Target, a cupin type-2 domain-containing protein from Micromonosporaceae: MRIMTYPVEQGRDITDFGSSGVKFCPLTRIGRGGVAVMHVAAGGEIGRHPATVDQLFVVVAGRGSVCGHDGVWEPIATGKAAFWAAGEEHTTRADEPLVAVVIEVSQETVANHPAS

Starting binder: QEEEEESRSEEVDQALAIIANFLLGFSDDFDEEDLFEIFREALEVLKEVAGISDEQINIAEALFKFELIARRN

A model of the two together, with the target as the first chain:
């Protein structure tokens, strides 16, 4: 296993779905699962898109707001998490510089997930 | 040693519990070694972004393994 770095300078810029201020640090995929880190600058947004698989979005620094398919915004902060089911449209906005651990687990053995 | 990290203690404990419970929910139909490896990757992230110690990591890993065994029975 190689050592991965998670600082915002090492992340890849994400502009998909109208996202702004987002850096993505993909980590190792492990079986049907994976871990990544998302950095969202203050005032940034991970634009609305469907979850490819079940996704846990765990905030480990900062705060902001999230919503799922019902469009109801909920505050989120360090020590909190959002869960989105596969196929669920969701959006994240950061009020402060936000760092999240993203954990994805496929409930299927079929590899039909383009990205998340 | 500096014990001023009460935000680390509470918020890190909450994040660890959330991650562990999520992953343990797949223990019946996911390879347990893969679940443990995913948990270990998440702990490495928390080490970098939240400053948890190697000792805290070892304890969290041991508890996660214990929970995997307990769910088997």
């Amino acid at each position: 296993m190689r050592i991965m770095t998670y600082p915002v300078e090492q992340g890849r810029d994400i502009t998909d779905f109208g996202s702004s201020g987002v850096k993505f640090c993909p980590l190792t995929r492990i079986g049907r699962g994976g871990v990544a880190v998302m950095h969202v600058a203050a005032g940034g947004e991970i634009g609305r898109h469907p979850a490819t698989v079940d996704q846990l979005f765990v905030v480990v620094a900062g705060r902001g707001s999230v919503c799922g398919h019902d469009g109801v915004w909920e505050p989120i902060a360090t020590g909190k998490a959002a869960f989105w089911a596969a196929g669920e449209e969701h959006t994240t906005r950061a009020d402060e510089p936000l760092v999240a651990v993203v954990i994805e687990v496929s409930q299927e053995t079929v590899a039909n997930h383009p990205a998340s | 040693q500096e014990e001023e990290e009460e935000s680390r203690s509470e918020e890190v404990d909450q994040a660890l519990a959330i991650i562990a419970n999520f992953l343990l929910g797949f223990s019946d139909d996911f390879d347990e070694e893969d679940l443990f490896e995913i948990f270990r990757e998440a702990l490495e992230v928390l080490k970098e972004v939240a400053g948890i110690s190697d000792e805290q990591i070892n304890i969290a890993e041991a508890l996660f393994k214990f929970e995997l065994i307990a769910r088997r029975n």

The site is a largely hydrophobic face of the target's β-strands, including L56, V58, V60, F83, V101, I103 and V105, with I30 and the loop residue R32 nearby. The binder covers it with two helices and their connecting loop. All structures and outcomes here are computed predictions, untested by experiment. Each round makes its swaps in the parent sequence, the best design up to that point.

## Round 1: L23F/F30M

L23F/F30M ranks far worse than the parent sequence. In the first helix, L23 only grazes the target's I103 and V105, while the binder's loop residue F30 rests on R32 and V105. The variant has no reliable pose. Added bulk at 23 or the lost ring at 30 could be responsible.

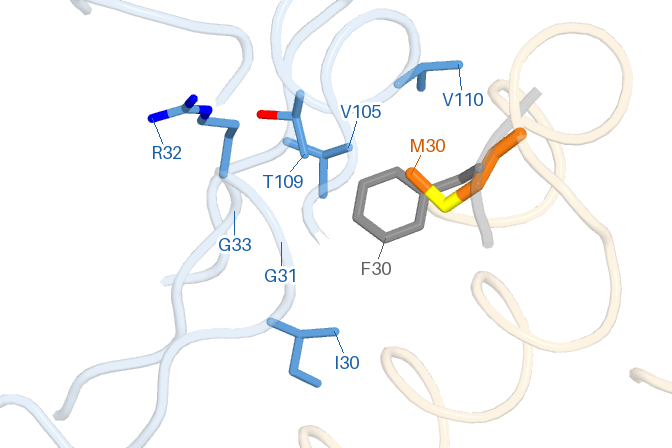
F30M near target R32, G33 and V105, with the old side chain gray, the new one orange and target residues blue. Only one of the repeated predictions is pictured each time, with dashes for its possible hydrogen bonds; the text goes by what most predictions agree on, which may be fewer bonds.

## Round 2: E48R

E48R is predicted to be very harmful. E48, in the second helix, brushes the target's M4, T5 and Y6, and with arginine the complex cannot be placed confidently. Charge reversal may matter, but such light contacts do not explain so large a loss.

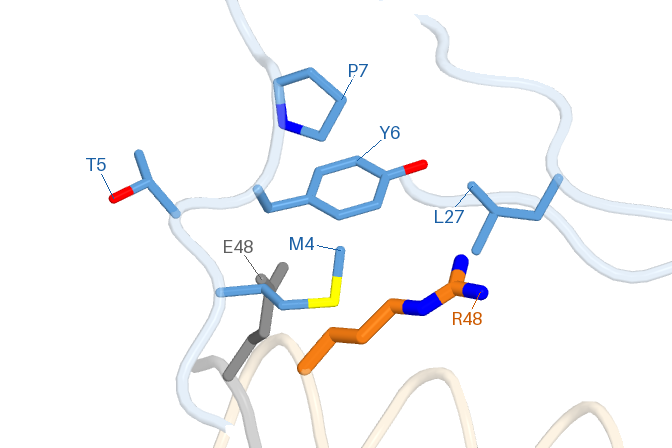
E48R beside target M4, T5 and Y6.

## Round 3: L23D/E37D

L23D/E37D scores far below the parent sequence, and no dependable pose emerges. Aspartate at 23 would put a charge beside the target's nonpolar I103 and V105, a plausible cost. Shortening the second helix's E37 could also remove its packing against target I30.

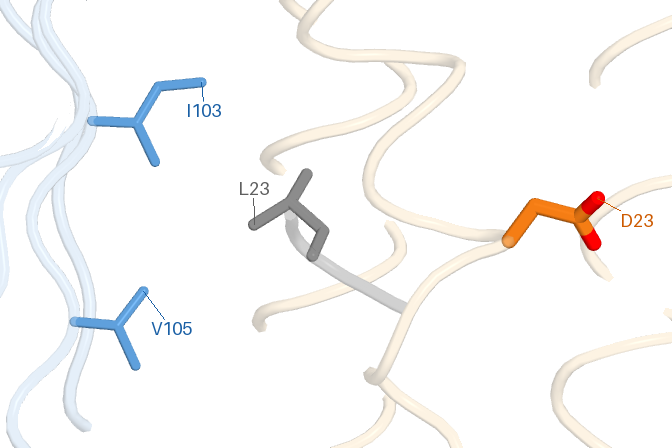
L23D overlaid on the parent's pose, near target I103 and V105.

## Round 4: E11D/I38Q

E11D/I38Q ranks far worse, leaving the binder's placement uncertain. E11 in the first helix lies against the target's T78, and I38 in the second against I30 and G33. A polar amide probably suits that nonpolar patch poorly, though the shorter side chain at 11 may contribute.

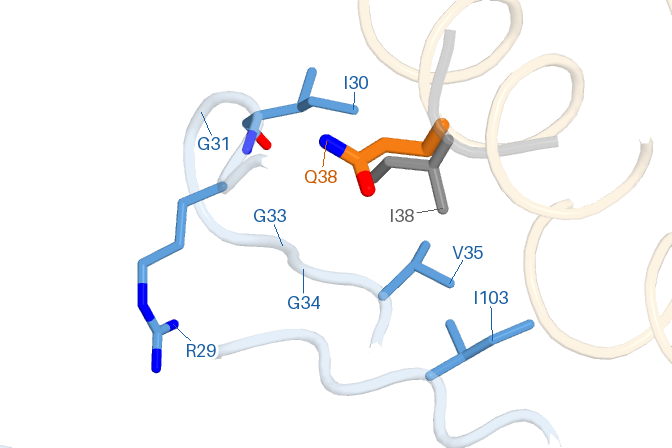
I38Q overlaid on the parent's pose, near target I30, G33 and V35.

## Round 5: F22K

F22K is predicted to be severely harmful. From the first helix, F22 nestles among the target's L56, F83, I103 and V105; the lysine variant finds no convincing pose. This hydrophobic pocket likely needs a broad nonpolar side chain and offers little to offset a buried charge.

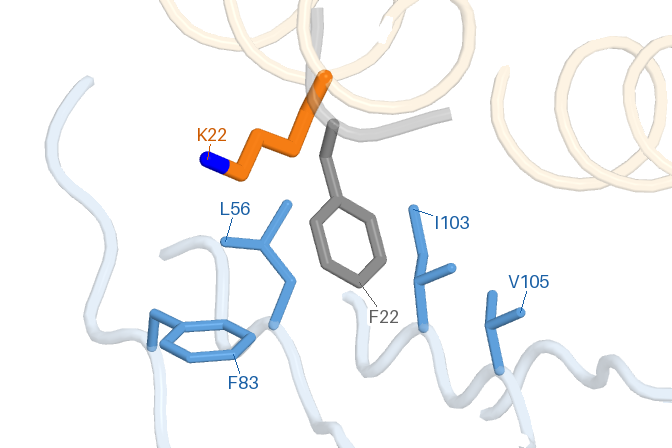
F22K overlaid on the parent's pose, among target L56, F83, I103 and V105.

## Round 6: L46I

L46I scores above the parent sequence and is carried forward. Both side chains pack from the second helix onto the target's V60, so the contacts do not explain the gain. Isoleucine branches closer to the backbone and may fit this spot more snugly.

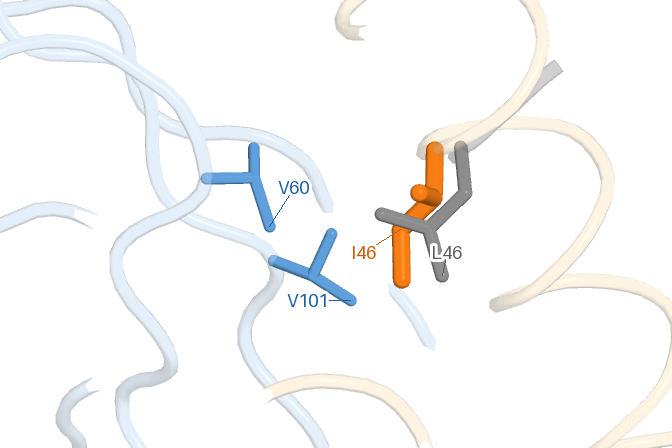
L46I near target V60 and V101.

## Round 7: I18M/F22I

I18M/F22I ranks far worse than the new parent sequence, with no trustworthy pose. Binder I18 covers the target's L56, K80 and A81, one helical turn from F22. Both replacements are hydrophobic, which suggests that shape and size also matter here, though the two effects cannot be separated.

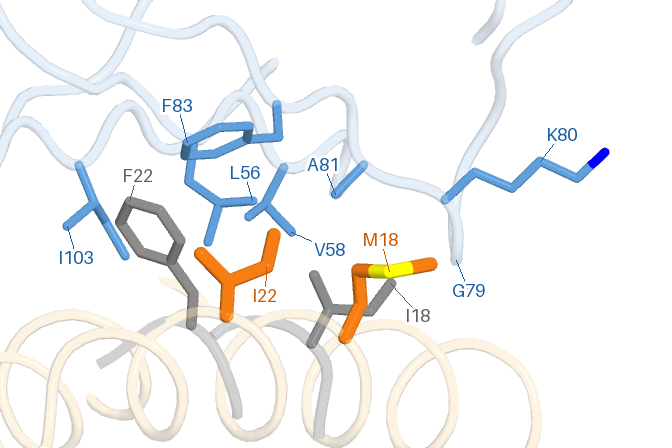
I18M/F22I among target L56, K80, A81, F83 and I103.

## Round 8: L23H/E48T

L23H/E48T is predicted to be very harmful, and its pose is unresolved. Histidine would bring a polar ring toward the target's I103 and V105, while threonine shortens a side chain that now rests on target T5. Each replacement of L23 so far accompanies a large loss, but always alongside another swap.

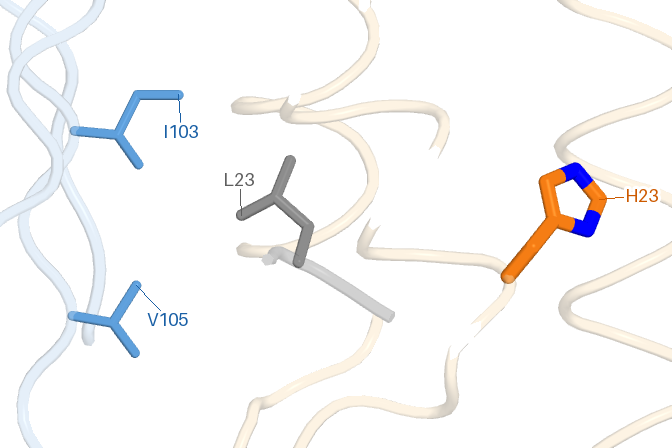
L23H overlaid on the parent's pose, near target I103 and V105.

## Round 9: E48Y

E48Y is predicted to be harmless, though without gain, and is not kept. Tyrosine packs on the target's Y6 instead of T5, while binder E41 loses a hydrogen bond to Y6. These changes may cancel. Position 48 evidently does not need a negative charge, despite the result with arginine.

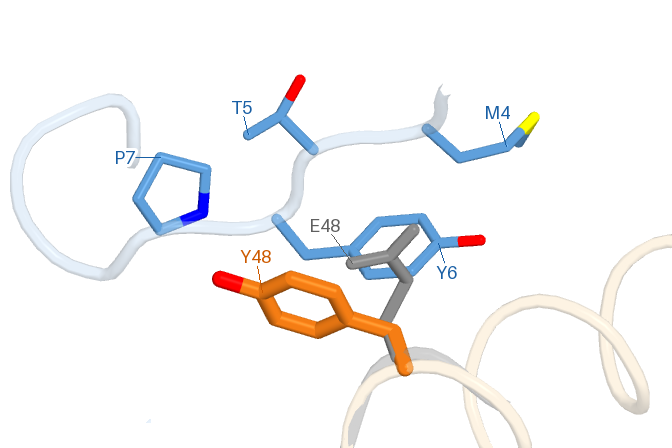
E48Y beside target T5 and Y6.

## Round 10: R8V

R8V scores about level with the parent sequence, which stands. Neither side chain, early in the first helix, makes lasting contact with the target, which probably explains why such different chemistry is tolerated.

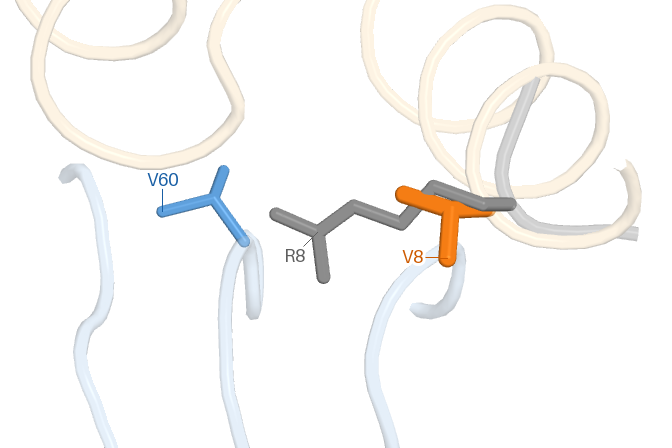
R8V with target V60.

## Round 11: D28K/I38L

D28K/I38L is predicted to be helpful, and both swaps are kept. Binder position 28, in the loop, has no steady target contact before or after. L38 retains isoleucine's contacts with the target's I30 and G33 and adds G34 and V35. Binder F30, E41 and E48 gain packing on target G33, I30 and Y6 respectively, while binder V49 leaves V60. Leucine's wider coverage is a plausible cause, but the charge change at 28 may also help.

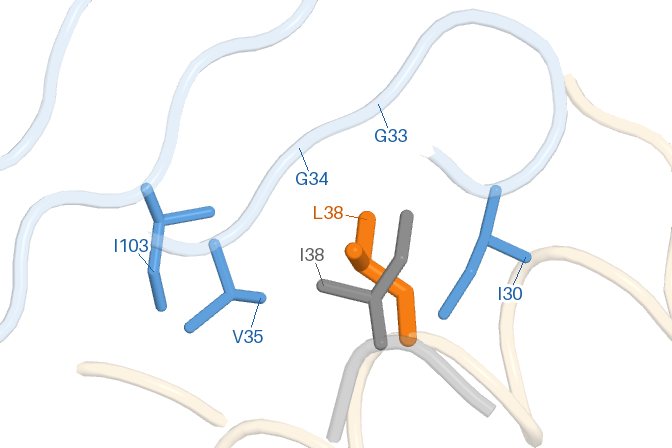
I38L against target I30, G33, G34 and V35.

## Round 12: D29S

D29S ranks about the same and is set aside. This binder loop residue makes a backbone hydrogen bond to the target's R32, and serine preserves it, as expected for a bond that does not use the side chain.

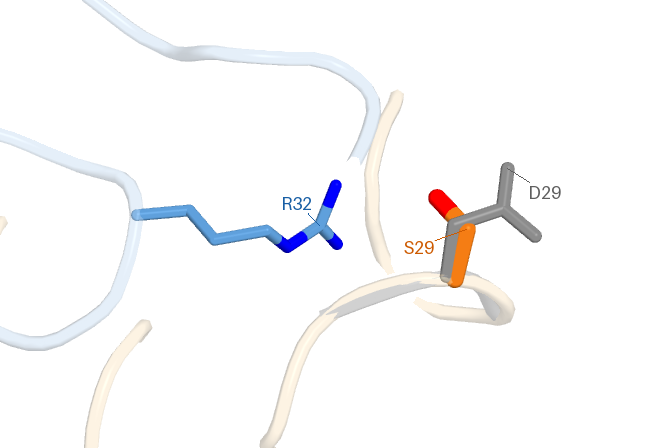
D29S beside target R32.

## Round 13: F26K/E44Q

F26K/E44Q scores below the parent sequence. At the end of the first helix, lysine keeps phenylalanine's contact with the target's V105 and adds a salt bridge to D54. Binder position 44 stays clear of the target. Binder V49 regains V60, but L38 loses target V35 and E41 its hydrogen bond to Y6. An exposed salt bridge may be poor compensation for aromatic packing.

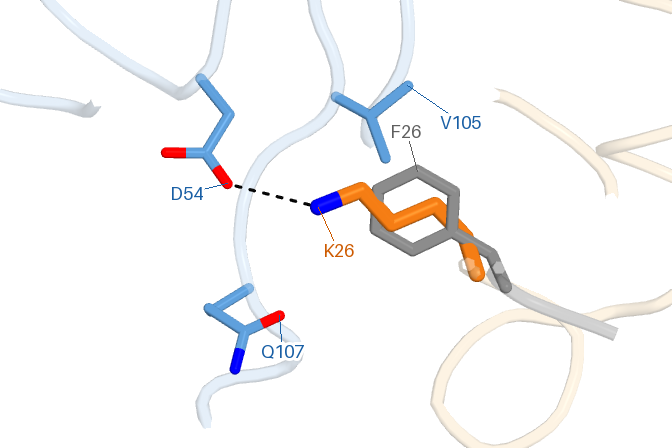
F26K near target D54, V105 and Q107.

## Round 14: F26Q/F30L

F26Q/F30L ranks worse. Q26 still meets the target's V105, and L30 keeps R32 and V105 but no longer reaches G33. Binder E41 loses its hold on target Y6 and I30, while binder V49 returns to V60. The two rings probably cover this edge better than their replacements, though neither is tested alone.

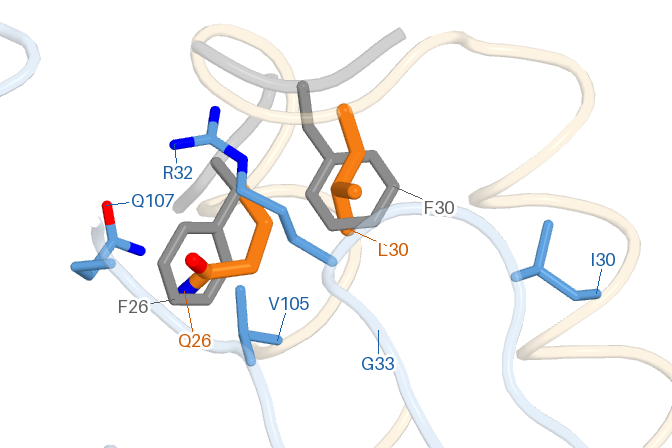
F26Q/F30L near target R32, G33 and V105.

## Round 15: A42Y

A42Y is predicted to be strongly harmful. A42, in the second helix, lightly touches the target's V35 and I103, and tyrosine leaves no credible pose. The light contact probably reflects alanine's small size, with too little room beyond it for a ring.

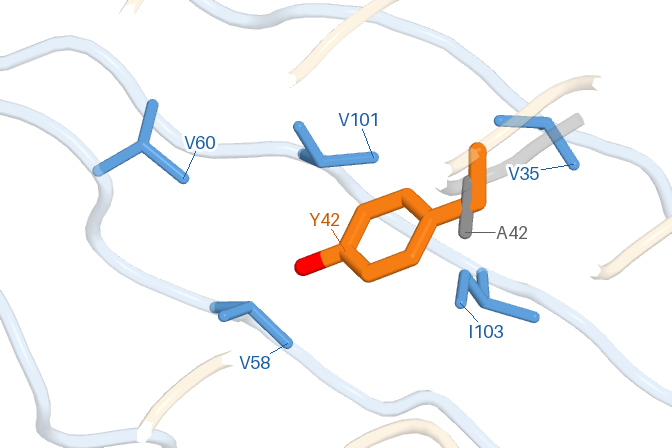
A42Y among target V35, V58, V101 and I103.

## Round 16: F30E/E41F

F30E/E41F scores far below the parent sequence. E30 forms a salt bridge with the target's R32 but gives up G33 and V105. In the second helix, F41 trades glutamate's hydrogen bonds to target Y6 and T28, and its I30 contact, for packing on M4 and L27. Binder Q14, I18 and L38 also lose contacts. The losses across both helices suggest a disturbed fit, which either swap could cause.

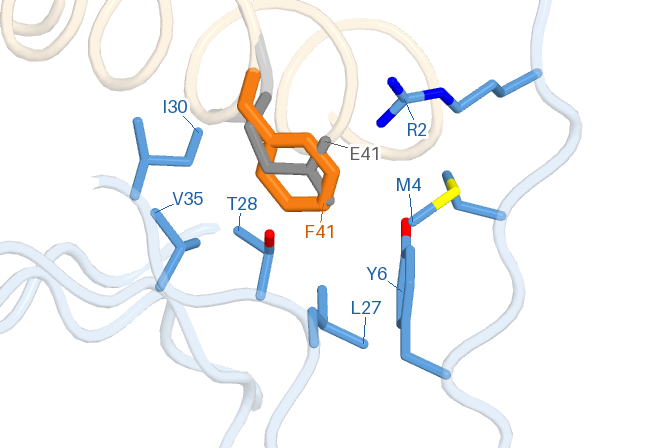
E41F near target M4, Y6, L27, T28 and V35.

## Round 17: A15N/E41A

A15N/E41A ranks better, and both swaps enter the parent sequence. In the first helix, A15 only skims the target's V58, V60 and G79; asparagine packs on all three and hydrogen-bonds to the backbone of V59. A41 keeps only target V35, so glutamate's hydrogen bonds are dispensable in this pairing. Binder D29 gains a salt bridge to R32, and binder V49 shifts from V99 to V60. Asparagine may supply the gain by satisfying a backbone polar group, but less bulk at 41 could also help.

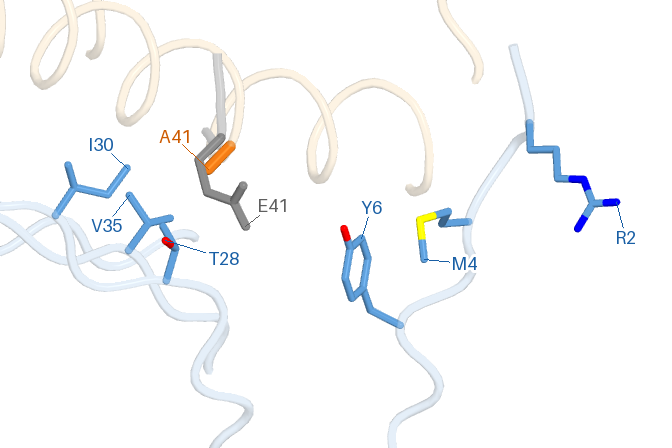
E41A near target Y6, T28, I30 and V35.

## Round 18: A50L

A50L is predicted to be harmful. Binder A50, in the second helix, has no persistent target contact, and leucine just reaches the target's V60 and T78. Binder F30 gains target G31, but I46 loses V60. The larger side chain may displace a more useful contact.

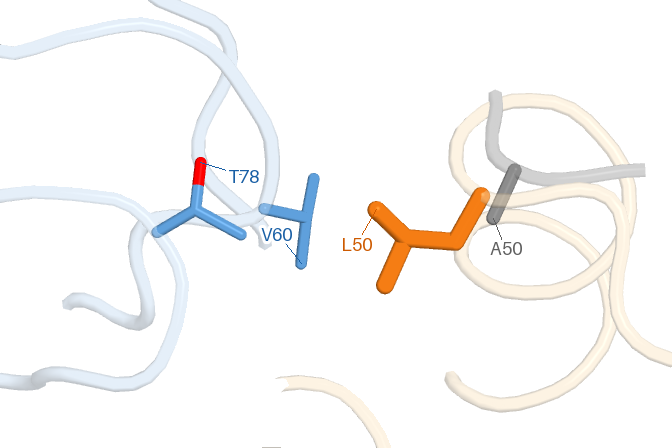
A50L near target V60 and T78.

## The resulting design

The best design carries A15N/D28K/I38L/E41A/L46I, ranks far better than the start and has a confidently predicted interface.

Final binder: QEEEEESRSEEVDQNLAIIANFLLGFSKDFDEEDLFELFRAALEVIKEVAGISDEQINIAEALFKFELIARRN

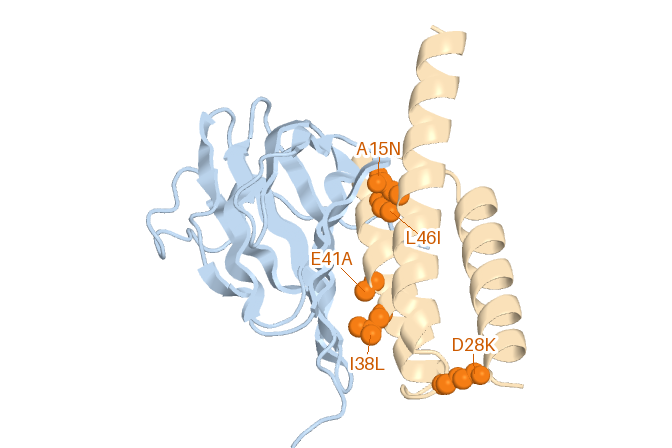
The final complex, with the target pale blue, the binder pale orange and side chains that differ from the start as orange spheres.

## What the target wants

The predictions favor closely fitted nonpolar side chains across the strands. On the binder's first helix, F22 fills the pocket of target L56, F83, I103 and V105, supported by binder I18 and I19. Binder F26 and F30 cover target V105. On the second helix, L38 spans target I30 and G33 to V35, V45 covers target V37 and V101, and I46 and V49 meet target V60. Among these, isoleucine at 46 is the one gain shown by a single swap.

Polar groups are accommodated where they have partners: binder N15 with the target's V59 backbone, and binder D29 with target R32. The benefits of N15 and L38 are seen only in pairs, with A41 and K28 respectively. Binder positions 8 and 29 tolerate the alternatives tried.

The predictions disfavor lysine at binder position 22, arginine at 48 and added bulk at 42 or 50. Paired swaps also argue for keeping L23 and the rings at 26 and 30: neither variant that trades one of those rings for a salt bridge matches its parent.